# Mutating a minibinder against an Erysipelotrichaceae phosphoesterase

This site on a phosphoesterase from an Erysipelotrichaceae bacterium poses a mixed chemical problem. An exposed strand offers backbone hydrogen bonds, hydrophobic side chains lie along it, and charged residues surround it. A binder has to cover the greasy surface without leaving polar groups buried and unpaired.

Target sequence: MKQILVLSDTHGRNSVHQELRKLYPNAEAYLHCGDSESPASELDGFVSVKGNNDMYYDYPAQIILDLDGVRILLIHGHQYPMYHMVERLIQKAKEEECQLVLYGHSHVFKVTREEGITLVNPGSIHHNRDASLPTYALITLNKGEITVERKEYPWPEKKRKWF

Starting binder, 64 residues: MRRRRVTIFPRRRRDDDGDILVFTIRPDDDDGAPPPLADVLALLAEQFATLRRGADVTFVVELP

Predicted structure:
């Protein structure tokens, strides 16, 4: 049984990386789907791709990783029109022989399973479009089975003061 | 002292969607655990701009 910790769209909020590594110290990989708006040295060992807001940072557009017999595509997804993003990601996963796709961009937690491919958007650790709490994903690989857990990350909140 | 070897092939290629960094991770012929993969991947990703196409990097991990 292997675990992968996946988050996305952090937009400069970097303290989460260290906190999640402490919470899940035995994860096999720590992956970021892009839009960190930070250099790689600020991500505490999370491996990241380039999002649409990362133009001035030195990240690859895509990462392909073989882990425990599962071929994983990591890509932000901004390369495609929003309406067709999942369809286009399925096509790319077929071309690259990937069984797992990790993406971001839409700020909506979503799991899609189609044609033997699992696609996971962990949502945003900064702000989700559907007004849900910030999210990340915990993915378990066990004997070829891919299990996805939606996790909420309630940021430590400073009390807001009214004027 | 036990040495364990994991061969990692960080390859850079390009397609219509931009640069691709491919990690091919092959445990050697032993049944040992691989090195701390998360840290190895993070190091290689930070060196992305300096990786040449087709370059291989081999890691030898010694367990205590």
């Amino acid at each position: 049984m292997k675990q992968i910790l996946v988050l996305s769209d952090t937009h400069g909020r970097n303290s989460v990386h260290q906190e999640l590594r402490k919470l899940y110290p035995n994860a096999e990989a720590y992956l970021h789907c892009g839009d960190s708006e930070s250099p790689a040295s600020e991500l505490d060992g999370f491996v990241s791709v380039k999002g649409n807001n990362d133009m001035y940072y030195d990240y690859p557009a895509q990462i392909i990783l073989d882990l425990d017999g599962v071929r994983i595509l990591l890509i932000h997804g901004h390369q495609y029109p929003m309406y067709h993003m999942v369809e286009r990601l399925i096509q790319k996963a077929k071309e690259e022989e990937c069984q797992l796709v990790l993406y971001g961009h839409s700020h909506v937690f979503k799991v899609t399973r189609e044609e033997g491919i699992t696609l996971v958007n962990p949502g945003s650790i900064h702000h989700n479009r559907d007004a849900s709490l910030p999210t990340y994903a915990l993915i378990t690989l066990n004997k070829g089975e891919i299990t996805v857990e939606r996790k909420e990350y309630p940021w430590p909140e400073k009390k807001r003061k009214w004027f | 002292m036990r040495r364990r070897r994991v061969t990692i092939f960080p390859r850079r290629r390009r397609d219509d969607d931009g640069d691709i960094l491919v990690f091919t991770i092959r445990p050697d012929d032993d049944d040992g655990a691989p090195p701390p993969l998360a840290d190895v991947l993070a190091l290689l990703a930070e060196q992305f701009a300096t990786l040449r196409r087709g370059a291989d990097v081999t890691f030898v991990v010694e367990l205590p």

At the start, the binder's second strand pairs with target Ala61, Gln62 and Ile64, while its helix lies across target Tyr30, Gly45, Pro60 and Leu65. Every structure and binding effect here is computed rather than measured. Each trial is compared with the reference, meaning the best design so far, and mutations always refer to the binder.

## Trial 1: G18N+D19S

Binder Gly18 grazes target Ala61 and Gln62, and binder Asp19 makes backbone hydrogen bonds with both. The pair is predicted to be unfavorable and is dropped. No reliable binding pose emerges. The turn into the second strand may need glycine's flexibility, though either mutation could be responsible.

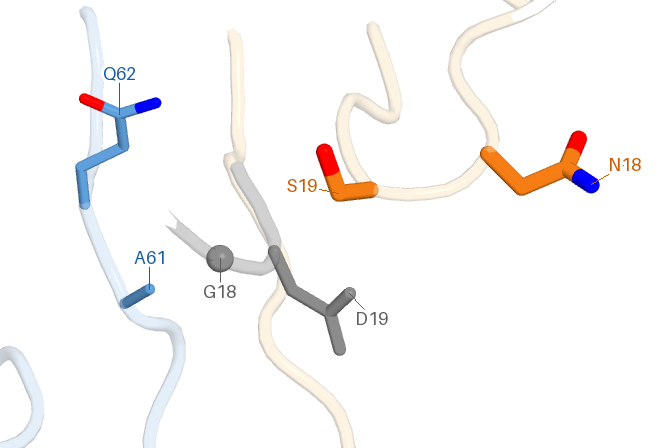
G18N and D19S near target Ala61 and Gln62, with old side chains gray, new ones orange and target residues blue. The close-ups each come from a single predicted structure, whose polar contacts are dashed; the text follows the consensus of the predictions, so the two can differ.

## Trial 2: D19E+V22T

Binder Asp19 pairs with the target backbone at Ala61 and Gln62, and binder Val22 rests against target Ile64. These mutations seem not to matter for predicted binding, so the reference stays. Both new residues keep those contacts, probably because glutamate offers the same backbone and threonine has nearly valine's shape.

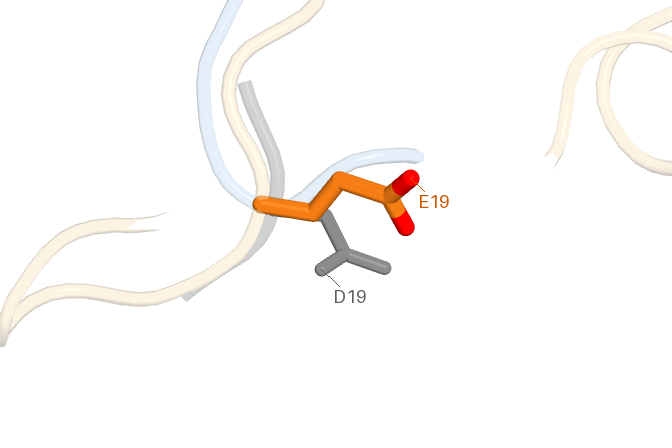
D19E, with no target residue near enough to be drawn.

## Trial 3: A42L+F48N

In the binder helix, Ala42 sits against target Gly45 and Phe48 covers target Tyr59 and Pro60. A42L+F48N makes predicted binding weaker and is discarded. The variant cannot be placed with confidence. Leucine may crowd a close approach, or asparagine may leave a hydrophobic patch uncovered.

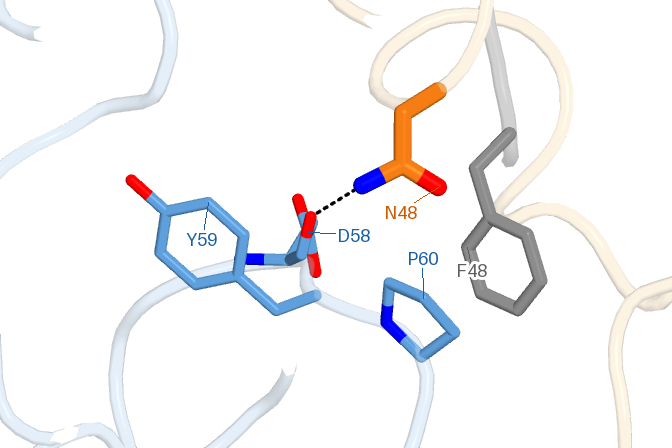
F48N beside target Asp58, Tyr59 and Pro60.

## Trial 4: A38S

Binder Ala38 touches target Tyr30 and shares a backbone hydrogen bond with target Glu28. With A38S in place, the binder is predicted to match the reference, and alanine stays. The serine lies against target Ala29 and Tyr30 and hydrogen bonds to the backbones of Tyr30 and Gly45. Those bonds may only repay the cost of taking a hydroxyl out of water.

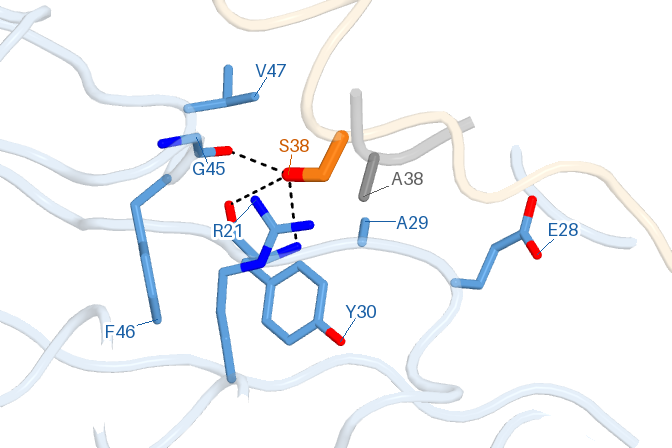
A38S among target residues including Glu28, Ala29, Tyr30 and Gly45.

## Trial 5: F23N+F48P

Binder Phe23 contacts target Ile63 and pairs with the backbone of Ile64, while binder Phe48 covers target Tyr59 and Pro60. The computed verdict is worse binding, and neither mutation is kept. No dependable pose is found. Losing both aromatic rings is a plausible cause, and proline, which lacks a backbone NH, may also disturb the helix.

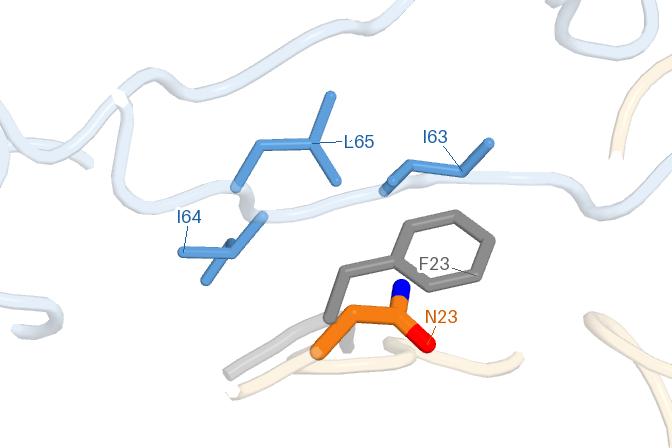
F23N beside target Ile63, Ile64 and Leu65.

## Trial 6: G18Y+L41F

Binder Gly18 lightly brushes target Ala61 and Gln62, and binder Leu41 meets target Leu65. The prediction is unfavorable, leaving the reference unchanged. The pose is too uncertain to read contacts from. Both mutations add bulk, which could strain the turn or lift the helix off the target.

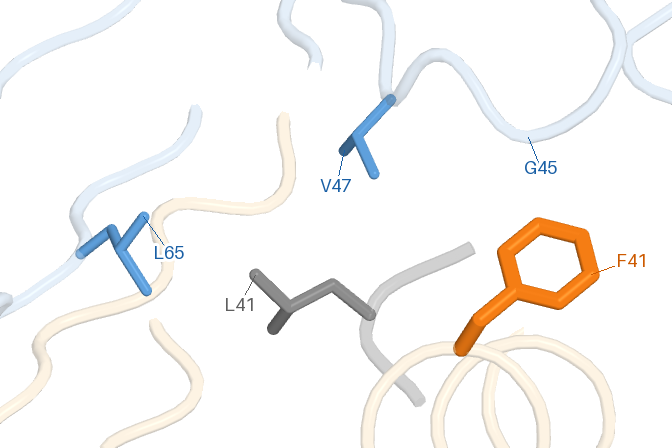
L41F, with the variant laid onto the earlier pose, near target Gly45, Val47 and Leu65.

## Trial 7: V22M+E46L

Binder Val22 leans on target Ile64, while binder Glu46 only just reaches target Ser41. The pair seems to leave modelled binding unchanged and is not adopted. Binder Leu46 now rests on target Ser41 and binder Ala45 on target Val47, but the methionine only skims target Ile64 and Arg71. Gains along the helix may offset looser packing on the strand.

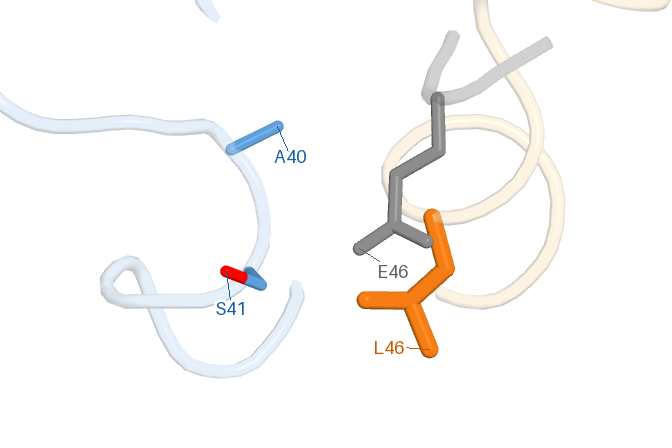
E46L near target Ala40 and Ser41.

## Trial 8: F59M+L63F

Neither Phe59, in the binder's third strand, nor Leu63, in the loop after it, has a steady target contact. F59M+L63F makes predicted binding far stronger and becomes the reference.

The pose shifts. Binder Met59 nestles against target Pro60 and Ile63 and makes backbone hydrogen bonds with target Gln62 and Ile64, while binder Phe63 grazes target Asp66. The third strand thus appears to take over the pairing from the second. Flexible methionine may fit this surface better than a rigid ring, but neither mutation is tested alone.

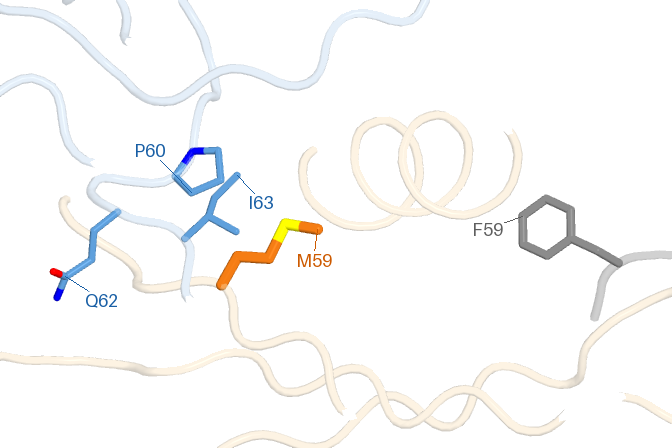
F59M, with the old binder laid onto the new pose, beside target Pro60, Gln62 and Ile63.

## Trial 9: A42V+A49R

In the new pose, binder Ala42 has only marginal contact with target Gly45 and Val47, as does binder Ala49 with target Asp58. With A42V+A49R in place, the binder is predicted to outbind the reference, and both are carried forward. The valine now presses on target Gly45 and the arginine on target Asp58. Larger side chains probably close small gaps, and a positive charge suits an acidic neighbor, although no salt bridge is seen.

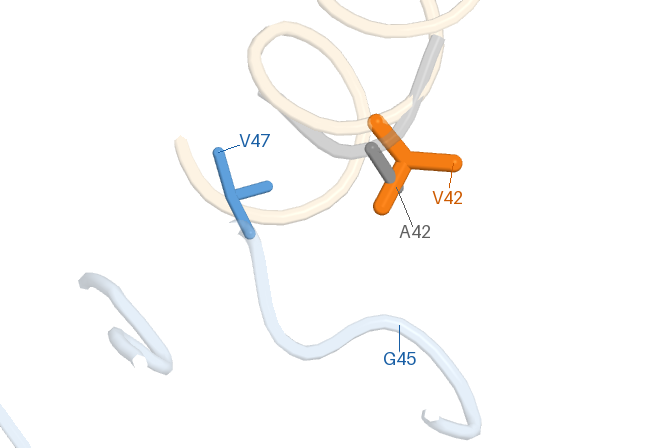
A42V beside target Gly45 and Val47.

## Trial 10: D56N

Binder Asp56, in the loop before the third strand, scarcely reaches target Ala61. The verdict on predicted binding is steady, so aspartate stays. Asparagine makes the same glancing contact, suggesting that the charge matters little here.

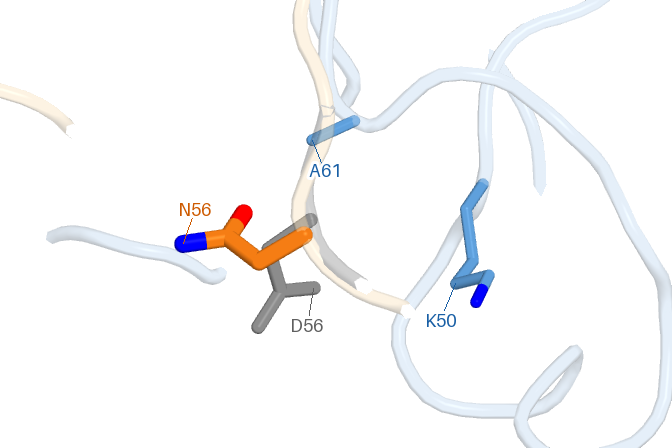
D56N near target Lys50 and Ala61.

## Trial 11: F48L+R49I

Binder Phe48 covers target Tyr59 and Pro60, and binder Arg49 lies along target Asp58. The pair is predicted to be strongly unfavorable and is rejected. The pose shifts, with leucine keeping target Pro60 but losing Tyr59, and isoleucine still touching Asp58. Reduced aromatic coverage and a greasy group beside a carboxylate could both contribute.

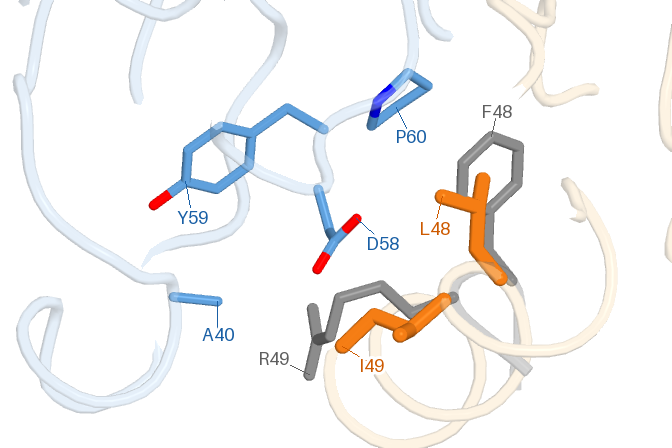
F48L and R49I near target Ala40, Asp58, Tyr59 and Pro60.

## Trial 12: V57E

Binder Val57 pairs through its backbone with target Ala61. V57E seems to hurt computed binding badly, so valine stays. The glutamate has no steady target contact, the pose shifts, and binder Arg52 loses its salt bridge to target Asp58.

Contacts from the starting design return, including binder Arg13 with target Glu96 and binder Asp15 with target Gln62. A charge here may destabilize the third strand's pairing and send the binder back toward its earlier arrangement.

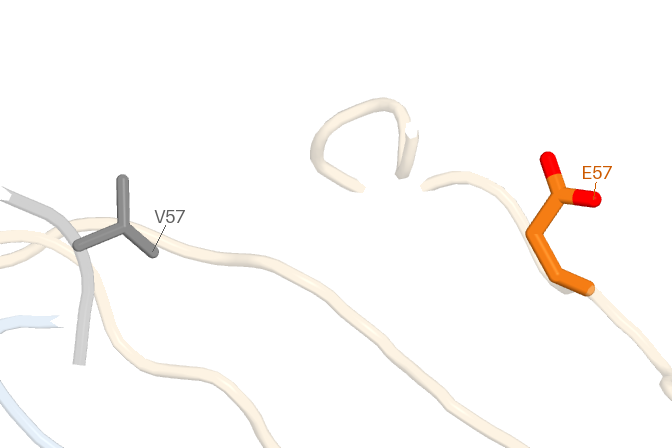
V57E, with the old binder laid onto the new pose and no target residue near enough to be drawn.

## Trial 13: A38L+L41I

Binder Ala38 sits against target Tyr30 and bonds to the backbone of Glu28, while binder Leu41 loosely contacts target Ala29, Leu31, Val47 and Leu65. A38L+L41I makes predicted binding far weaker and is dropped. No trustworthy pose remains. Since position 38 accepts alanine and serine, leucine may simply be too large, although the branching of isoleucine could also matter.

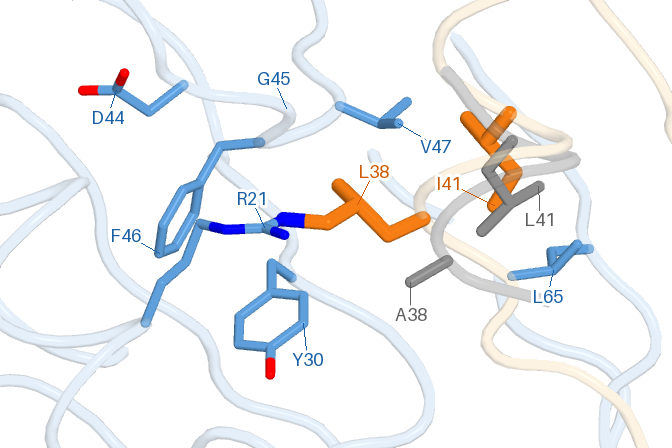
A38L and L41I among target residues including Tyr30, Gly45, Val47 and Leu65.

## Trial 14: L37K

Binder Leu37 lies against target Glu28 and Leu67. With L37K in place, the binder is expected to outbind the reference, and replaces it. The lysine keeps the packing against target Glu28 and adds a salt bridge to it, while binder Phe63 picks up target Leu67. The likely benefit is a new charge pair with the hydrophobic neighbor still covered.

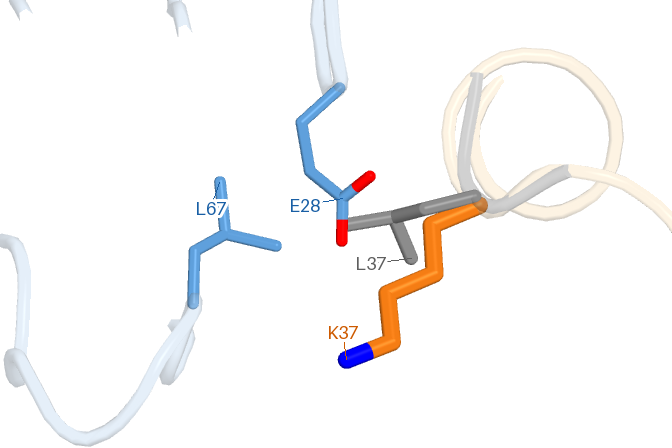
L37K beside target Glu28 and Leu67.

## Trial 15: D17E

Binder Asp17 forms a salt bridge with target Lys92 but sits near the like charge of target Glu96. The computed verdict is no real change in binding, and the reference stands. The glutamate keeps the bridge and lies near both Glu95 and Glu96 of the target, so the extra reach apparently buys nothing on this mixed surface.

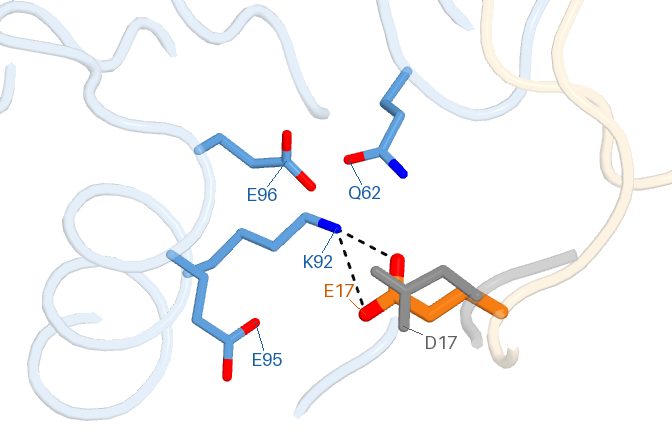
D17E near target Gln62, Lys92, Glu95 and Glu96.

## Trial 16: A55L

Binder Ala55 makes faint contact with target Lys50. A55L has essentially no predicted effect and is not kept. The leucine's backbone hydrogen bonds to that lysine, but such a bond in a loop may gain little over bonding to water.

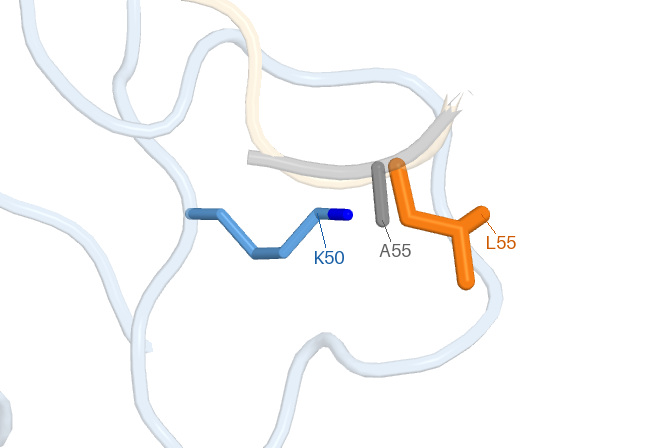
A55L beside target Lys50.

## Trial 17: V57Y

Binder Val57 holds a backbone hydrogen bond with target Ala61. V57Y seems to hurt modelled binding, and valine is retained. The tyrosine preserves that bond and settles onto target Tyr59 and Pro60, and binder Asp56 closes on target Ala61. However, binder Phe48 loses target Tyr59 and binder Arg52 loses its packing against target Asp58. The new ring probably competes for surface that is already well covered.

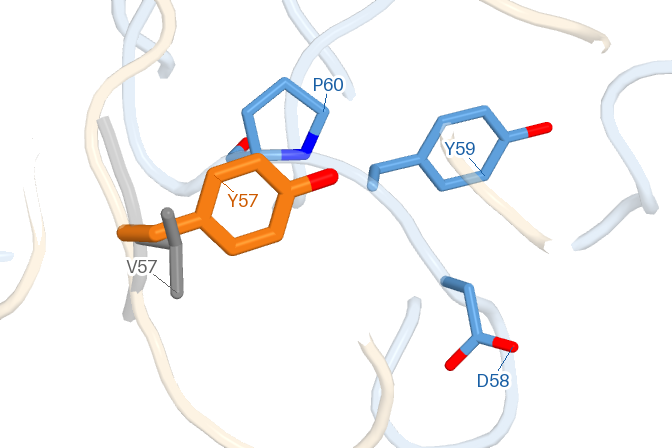
V57Y beside target Asp58, Tyr59 and Pro60.

## Trial 18: D17E+V22T

Binder Asp17 bridges to target Lys92 near Glu96, while binder Val22 has no steady target contact in this pose. D17E+V22T makes predicted binding no different, so the reference stays. The glutamate again keeps the bridge while approaching target Glu95, and the threonine remains off the interface, which probably explains the tie.

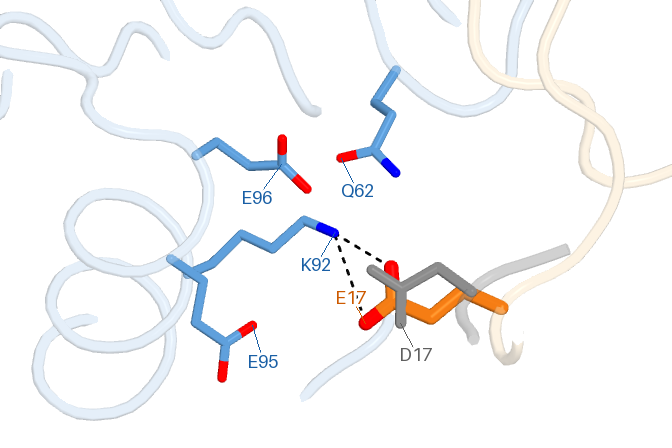
D17E with target Gln62, Lys92, Glu95 and Glu96.

## The resulting design and what the target wants

The best design is the reference from trial 14, carrying L37K+A42V+A49R+F59M+L63F. It is predicted to bind far better than the start, with a confidently modelled interface.

Final sequence: MRRRRVTIFPRRRRDDDGDILVFTIRPDDDDGAPPPKADVLVLLAEQFRTLRRGADVTMVVEFP

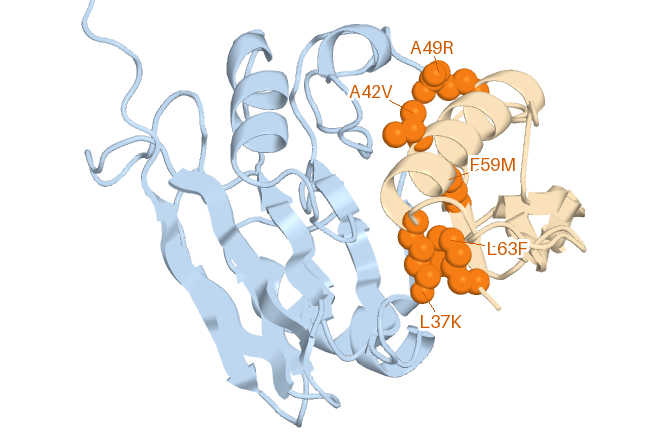
The whole final complex, with the target pale blue, the binder pale orange and side chains that differ from the start as orange spheres.

The predictions favor a binder strand paired with the target's exposed strand. Binder Val57, Met59 and Val61 supply backbone hydrogen bonds to target Ala61, Gln62 and Ile64, and binder Thr58 adds a hydrogen bond to Gln62. Hydrophobic side chains complete the seam: binder Met59 on target Pro60 and Ile63, binder Val61 on target Leu65, and binder Phe63 on target Leu67. At position 57, compact valine is favored over both glutamate and tyrosine.

Along the binder helix, the predictions favor a small residue at 38 against target Tyr30, leucine at 41 against target Leu65, valine at 42 over target Gly45, and an aromatic ring at 48 over target Tyr59 and Pro60. Positive side chains suit the acidic residues at either end, with binder Lys37 at target Glu28 and binder Arg49 and Arg52 at target Asp58. The preferences at 41, 42, 48, 49, 59 and 63 are less certain because they come from paired mutations.

The mutations tried at binder positions 17, 22, 55 and 56 make little predicted difference. What the predictions argue against is crowding the helix around 38 and 41, giving up the ring at 48, and placing a negative charge or a large ring at 57.